# Substitutions in a nanobody modelled against a DUF4177 domain-containing protein

The starting design is a 124-residue nanobody (VHH) that has no reliable modelled position on its target, a DUF4177 domain-containing protein from Bacillota. The target sequence may represent just one domain of that protein. All structures and binding outcomes here come from computation, not from measurement.

Target sequence: MKKYEYVRVSITGLSGRYGYSDGRGVMSPREVIDSYAAKGYSYKGMLPVGLRGSHGAVAEYDLVFETEV

Starting nanobody: QVKLEESGGGSVQTGGSLRLTCAASGRTSGIRVMGWFRQAPGKEREFVSGINRYGDYTGYADSVKGRFTISRDNAKNTVDLQMNSLKPEDTAIYYCAAKEEPRLTYREEDYDYWGQGTQVTVSS

Residues are numbered sequentially along each chain, not by an antibody scheme. Each step alters the baseline, meaning the best design so far, and is compared with it.

## Step 1: T58D/R107V

The pair is predicted to bind better than the starting design and becomes the baseline. The nanobody now takes a definite position, with D58 in CDR2 forming a salt bridge to target R17 and V107 in CDR3 brushing target R24. Adding a negative charge near one arginine and removing a positive charge near another both make chemical sense, but this step cannot divide the credit.

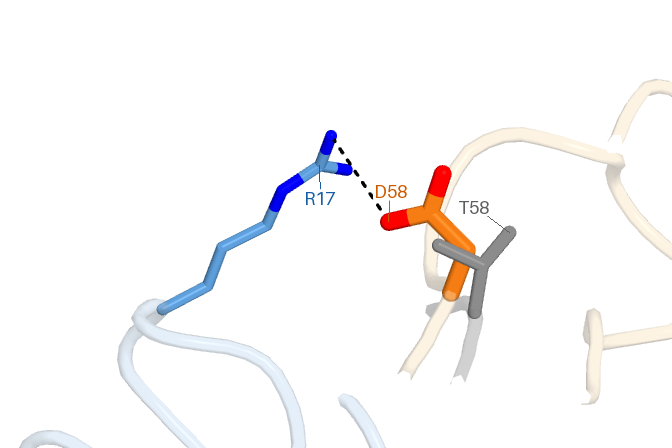
Close-up of T58D with target R17, showing the old side chain in gray, the new one in orange and target residues in blue. Dashes in these pictures mark polar contacts in a single prediction; the text follows the consensus of the predictions, so the two can differ.

## Step 2: R103N

R103N scores below the baseline and is dropped. In CDR3, R103 lies against target D22, G25 and M27 and forms a salt bridge with D22, although it also sits near the like charge of target R24. The shorter, neutral asparagine keeps only the G25 contact. The lost packing and ion pair apparently outweigh any relief from repulsion.

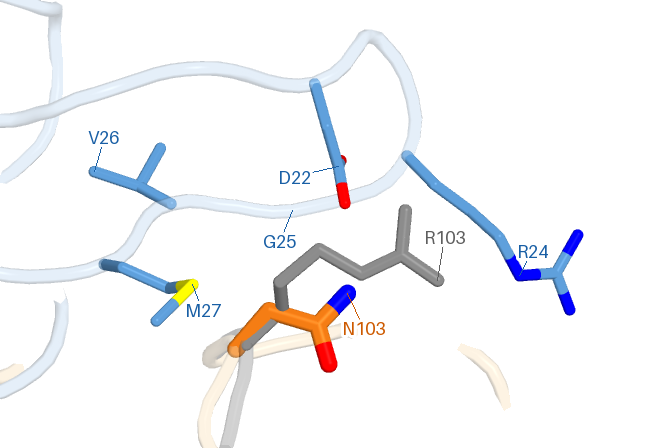
Close-up of R103N with target D22, R24, G25, V26 and M27.

## Step 3: D58K/R103K

Together these substitutions are predicted to be very harmful, and neither is kept. The nanobody can no longer be placed with confidence. D58K reverses the charge that paired with target R17, while R103K keeps the charge facing target D22 but gives up arginine's broad, flat hydrogen-bonding group. Either change could contribute.

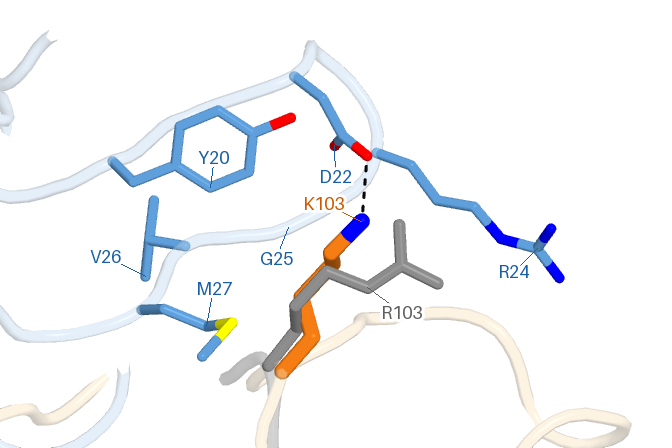
Close-up of R103K with target Y20, D22, R24, G25, V26 and M27.

## Step 4: N52Y

With N52Y the design is predicted to bind worse, so asparagine stays. This CDR2 residue makes only slight contact with target S28, yet the tyrosine variant has no dependable binding position. The large ring may not fit here, though the light original contact does little to explain the result.

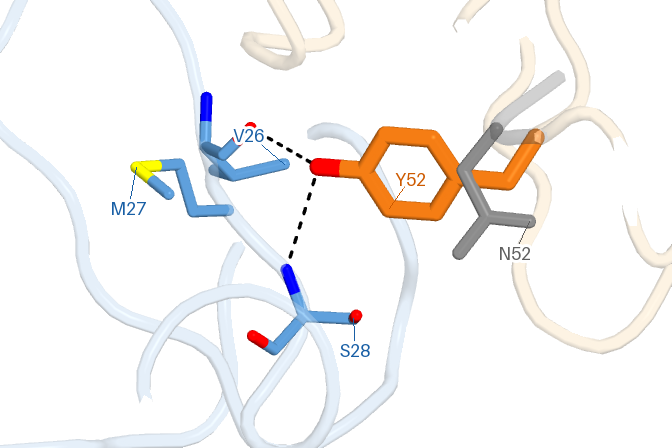
Close-up of N52Y with target V26, M27 and S28.

## Step 5: R32S

R32S is predicted to be harmless but no improvement, and the baseline stands. R32 in CDR1 grazes target E31, whereas serine makes no consistent target contact. Nanobody N52 comes to rest against E31, while R53 loses its salt bridge to E31, P102 its packing there, and Y57 its hydrogen bond to target T12. These losses leave the level outcome unexplained.

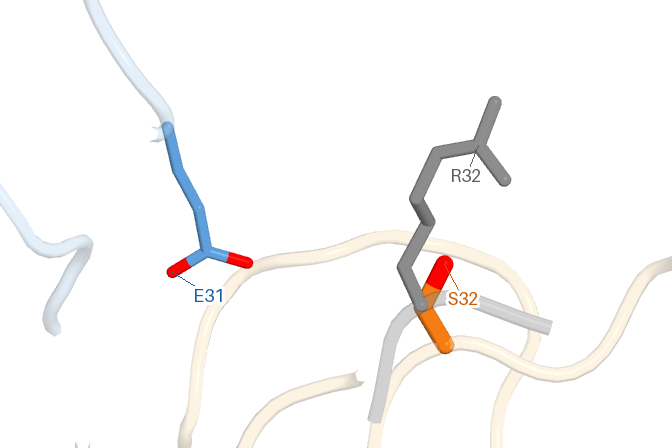
Close-up of R32S with target E31.

## Step 6: R32K

Lysine at the same position scores above the baseline, and R32K is carried forward. Like arginine, it only skims target E31. Charge alone is an unlikely cause, since arginine is also positive and neutral serine does about as well as arginine. The contacts do not account for the gain.

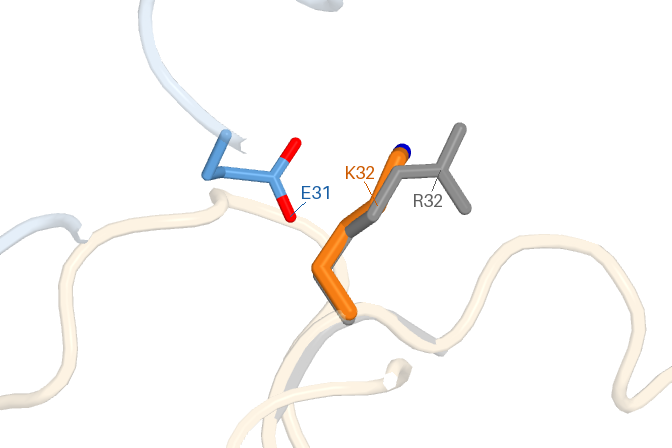
Close-up of R32K with target E31.

## Step 7: D58K

On its own, D58K is predicted to be harmful and is set aside. The salt bridge to target R17 disappears, leaving the lysine in marginal contact with target L14. This suggests that an acidic side chain suits the neighbourhood of R17 better than a basic one.

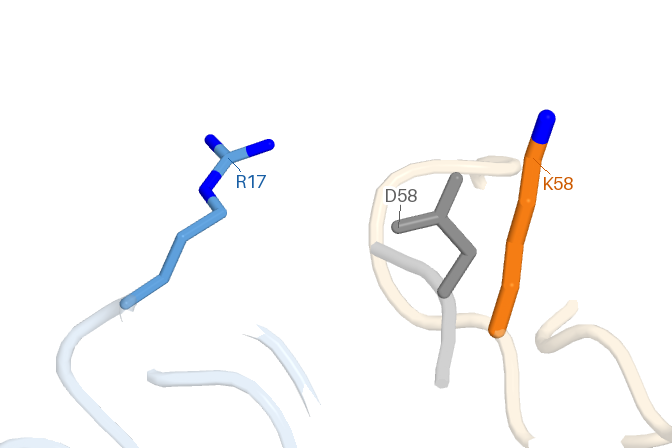
Close-up of D58K with target R17.

## Step 8: K32R/D56G

This combination scores far below the baseline and is discarded. The position of the nanobody becomes uncertain. In the baseline, D56 in CDR2 forms a salt bridge with target R30 and hydrogen-bonds through its backbone to target R17. Glycine removes the charge and may loosen the loop, but K32R also undoes the gain of step 6, so D56G cannot take all the blame.

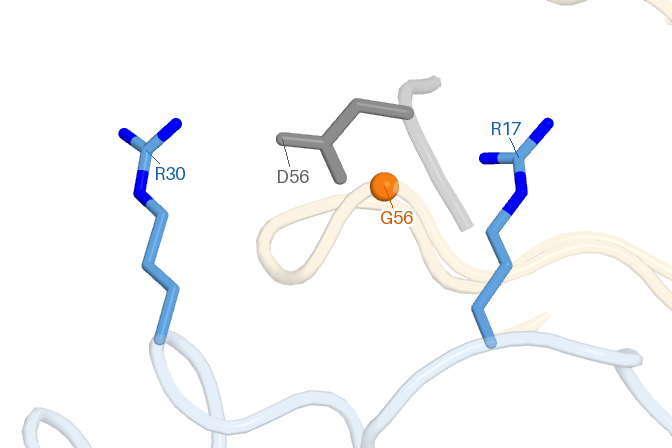
Close-up of D56G with target R17 and R30, with the variant laid onto the earlier design's pose.

## Step 9: Y106K

The Y106K variant is predicted to bind much better and becomes the baseline. Y106 in CDR3 has only glancing contact with target G23 and R24. Lysine instead lies against target L14, and nanobody L104 gains packing against target V26. No salt bridge appears, so the benefit plausibly comes from lysine's hydrocarbon stem and a closer fit of the loop on this nonpolar patch.

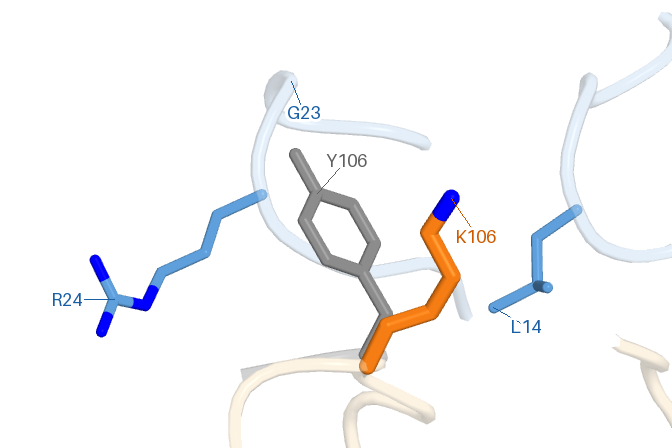
Close-up of Y106K with target L14, G23 and R24.

## Step 10: L104I

L104I scores about level with the baseline and is not adopted. Isoleucine preserves the backbone-to-backbone hydrogen bond between this CDR3 position and target V26, but loses leucine's packing against target L14 and V26. New hydrogen bonds may compensate: one joins the backbones of nanobody Y60 and target L14, and another links nanobody K65 to the backbone of target G13.

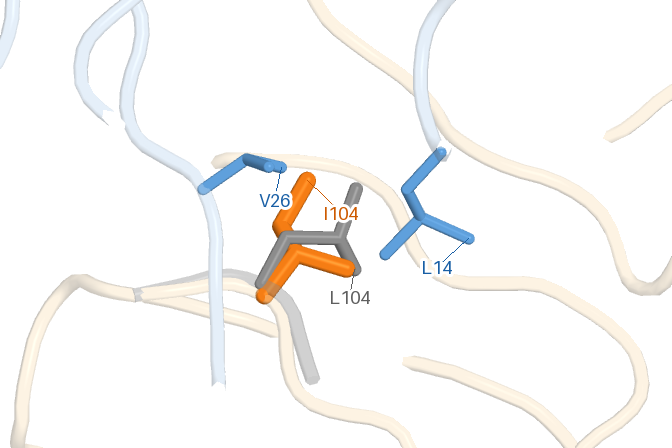
Close-up of L104I with target L14 and V26.

## Step 11: D56Q/P102F

Predicted binding is far worse with these substitutions, and the baseline is unchanged. No trustworthy arrangement of the complex emerges. Glutamine lacks the charge with which D56 pairs with target R30. In CDR3, phenylalanine replaces a compact, rigid proline nestled against target M27 and E31. Lost charge, added bulk or a changed loop shape could each matter.

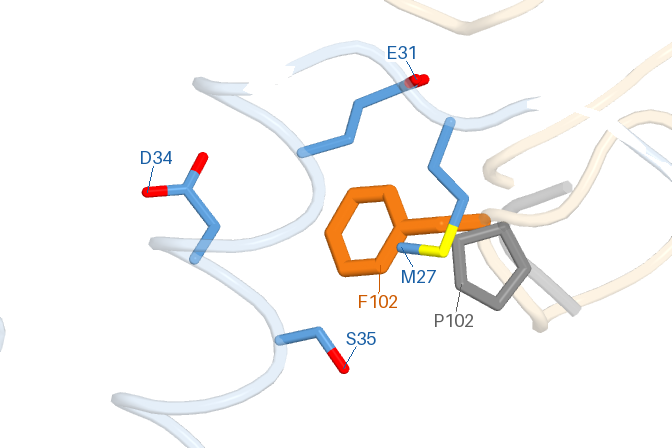
Close-up of P102F with target M27, E31, D34 and S35.

## Step 12: Y57E

Y57E is predicted to be very harmful and is not kept. Y57 in CDR2 is surrounded by target S15, R17, Y18, V26, M27 and S28, and it hydrogen-bonds to target T12 and the backbones of R17 and Y18. Glutamate retains only a faint contact with R17. Nanobody F47 and L104 also lose their packing against target L14, and D56 trades its backbone hydrogen bond to R17 for a salt bridge. The ring seems to seat the wider interface.

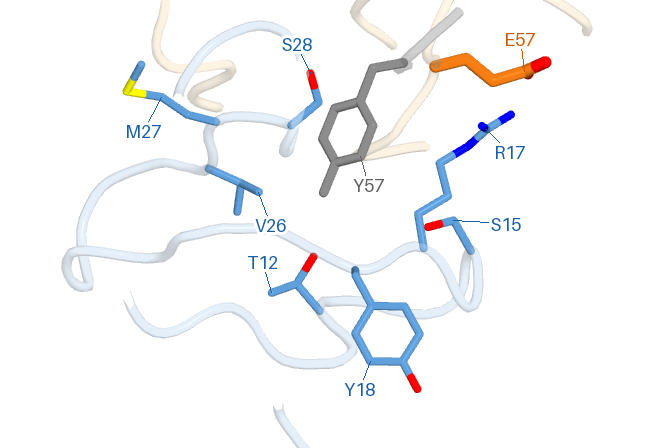
Close-up of Y57E with target T12, S15, R17, Y18, V26, M27 and S28.

## Step 13: R53W

Tryptophan at position 53 scores below the baseline, so arginine remains. R53 in CDR2 forms a salt bridge with E31 on the target's helix, a residue that tryptophan hardly reaches. Nanobody N52 gains packing against E31, but Y57 loses its hydrogen bond to the backbone of target R17. A neutral ring appears to be a poor replacement for the ion pair.

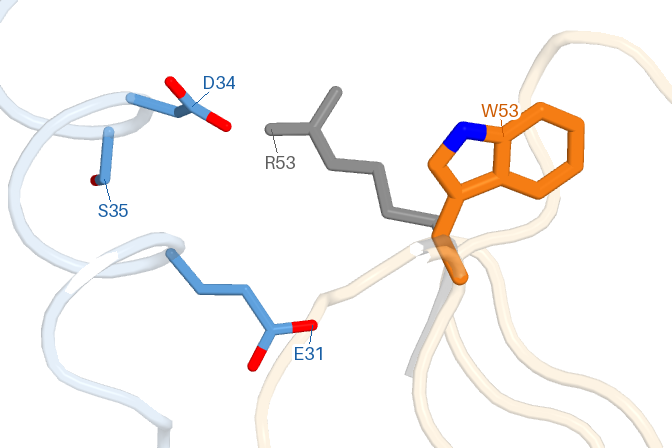
Close-up of R53W with target E31, D34 and S35.

## Step 14: R53Y/V107R

This variant is predicted to bind worse and is passed over. Tyrosine gives up the salt bridge to target E31, and R107 puts a positive charge beside target R24, where valine had packed. Nanobody N52 gains packing and a hydrogen bond with E31, and T105 bonds to the R24 backbone. However, P102 loses contact with E31, and Y57 its bond to the target R17 backbone. Both substitutions look electrostatically unfavorable, though their effects are not separated.

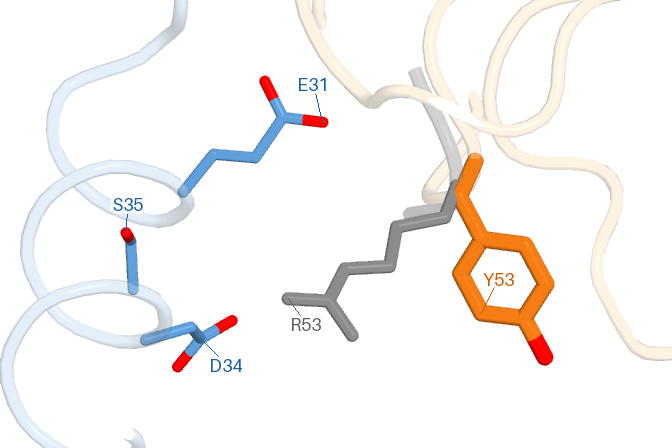
Close-up of R53Y with target E31, D34 and S35.

## Step 15: Y54Q/R103Y

The two substitutions score far below the baseline and go no further. Y54 in CDR2 rests on target R30 and E31 and hydrogen-bonds to D34, whereas glutamine offers only a hydrogen bond to R30. Y103 spreads over target Y20, D22, G25, V26 and M27, with a hydrogen bond replacing the D22 salt bridge.

Nanobody N52, K65 and T105 gain hydrogen bonds, but R53 loses its salt bridge to target E31, and Y57 its bonds to target T12 and the R17 backbone. Broader contact at one position need not improve the whole interface.

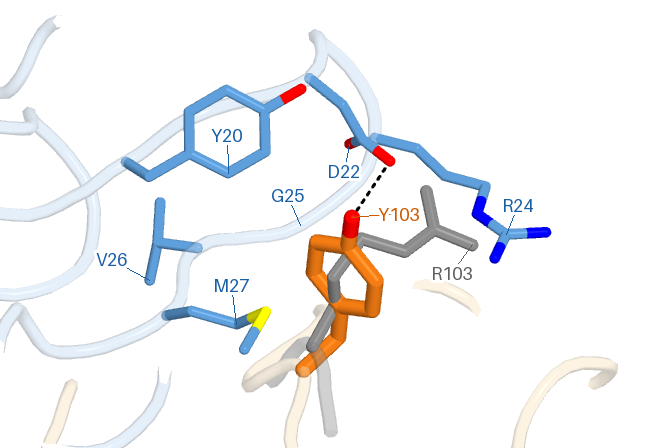
Close-up of R103Y with target Y20, D22, R24, G25, V26 and M27.

## Step 16: Y54I/D58G

This pair is predicted to be strongly harmful, and the baseline is retained. Isoleucine still meets target R30 but loses the contacts with E31 and D34. D58, which in this baseline only brushes target L14, S15 and R17, loses the R17 contact on becoming glycine. Nanobody N52 settles against E31, while R53 and P102 lose their hold on it and Y57 loses its bond to the R17 backbone. Tyrosine at 54 may steady the contact with the helix, but neither of its replacements is tested alone.

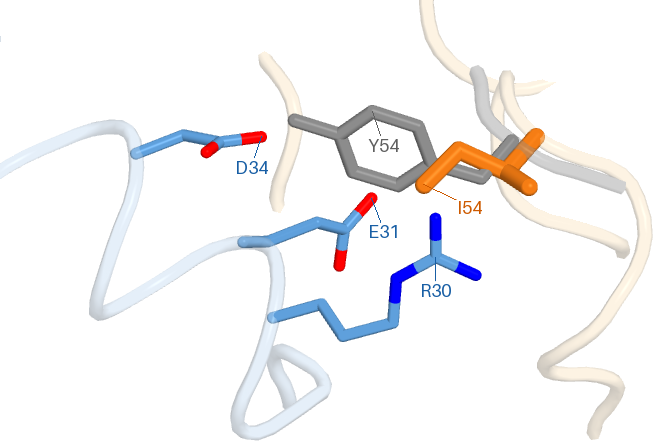
Close-up of Y54I with target R30, E31 and D34.

## Step 17: Y57I

With Y57I the design is predicted to bind far worse, so tyrosine stays. The model no longer finds a reliable placement for the nanobody. Isoleucine is hydrophobic but has neither a flat ring nor a hydroxyl. Taken with Y57E, this suggests that the site between target T12, Y18 and V26 calls for tyrosine's combination of shape and hydrogen bonding.

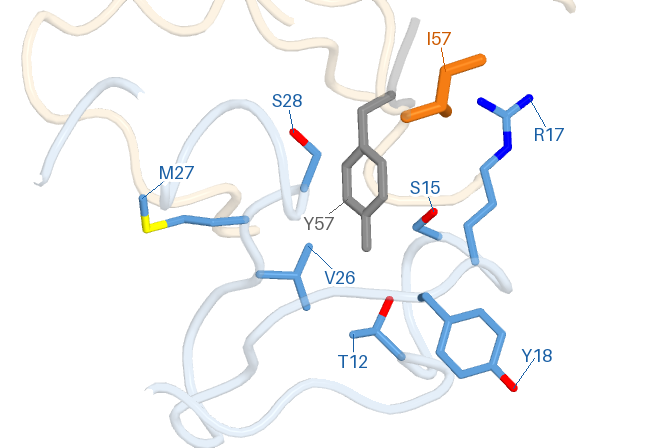
Close-up of Y57I with target T12, S15, R17, Y18, V26, M27 and S28, with the variant laid onto the earlier design's pose.

## The final design

The best design overall is the baseline from step 9, R32K/T58D/Y106K/R107V. It is predicted to bind far better than the start, and its interface is modelled with moderate confidence.

Final nanobody: QVKLEESGGGSVQTGGSLRLTCAASGRTSGIKVMGWFRQAPGKEREFVSGINRYGDYDGYADSVKGRFTISRDNAKNTVDLQMNSLKPEDTAIYYCAAKEEPRLTKVEEDYDYWGQGTQVTVSS

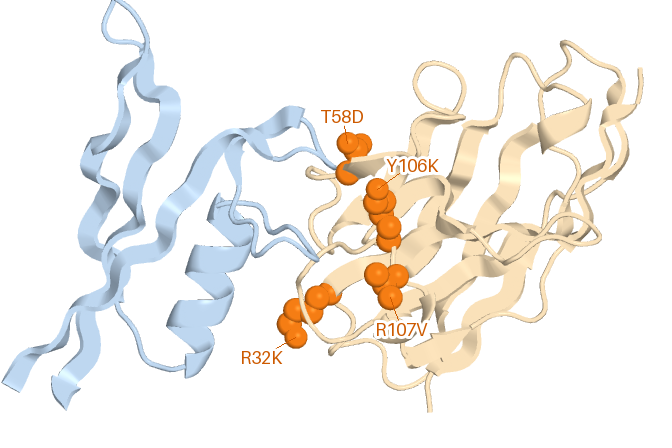
The whole final complex, with the target in pale blue, the nanobody in pale orange and the side chains that differ from the start as orange spheres.

## What the predictions favor at this target

In CDR2, the predictions favor tyrosine at 57, enclosed by the target's strand and loop residues. Against the helix they favor a positive R53 for target E31. The models also support Y54 reaching target D34 and an acidic D56 for target R30, although both are changed only in pairs. Aspartate is preferred to lysine at 58, near target R17.

In CDR3, the favored design has compact P102 against target M27 and E31, and a long, positive R103 paired with target D22. Position 104 accepts leucine or isoleucine and bonds through its backbone to target V26. K106 joins L104 and framework F47 around target L14, while T105 rests on target G25. Target R24 is met by nonpolar V107 and a salt bridge from D110. In CDR1, lysine is preferred at 32 for reasons the contacts do not reveal.

The predictions argue against replacing Y57, putting aromatic rings at 52 or 53, shortening R103 to asparagine, or placing a positive charge at 58 and probably at 107.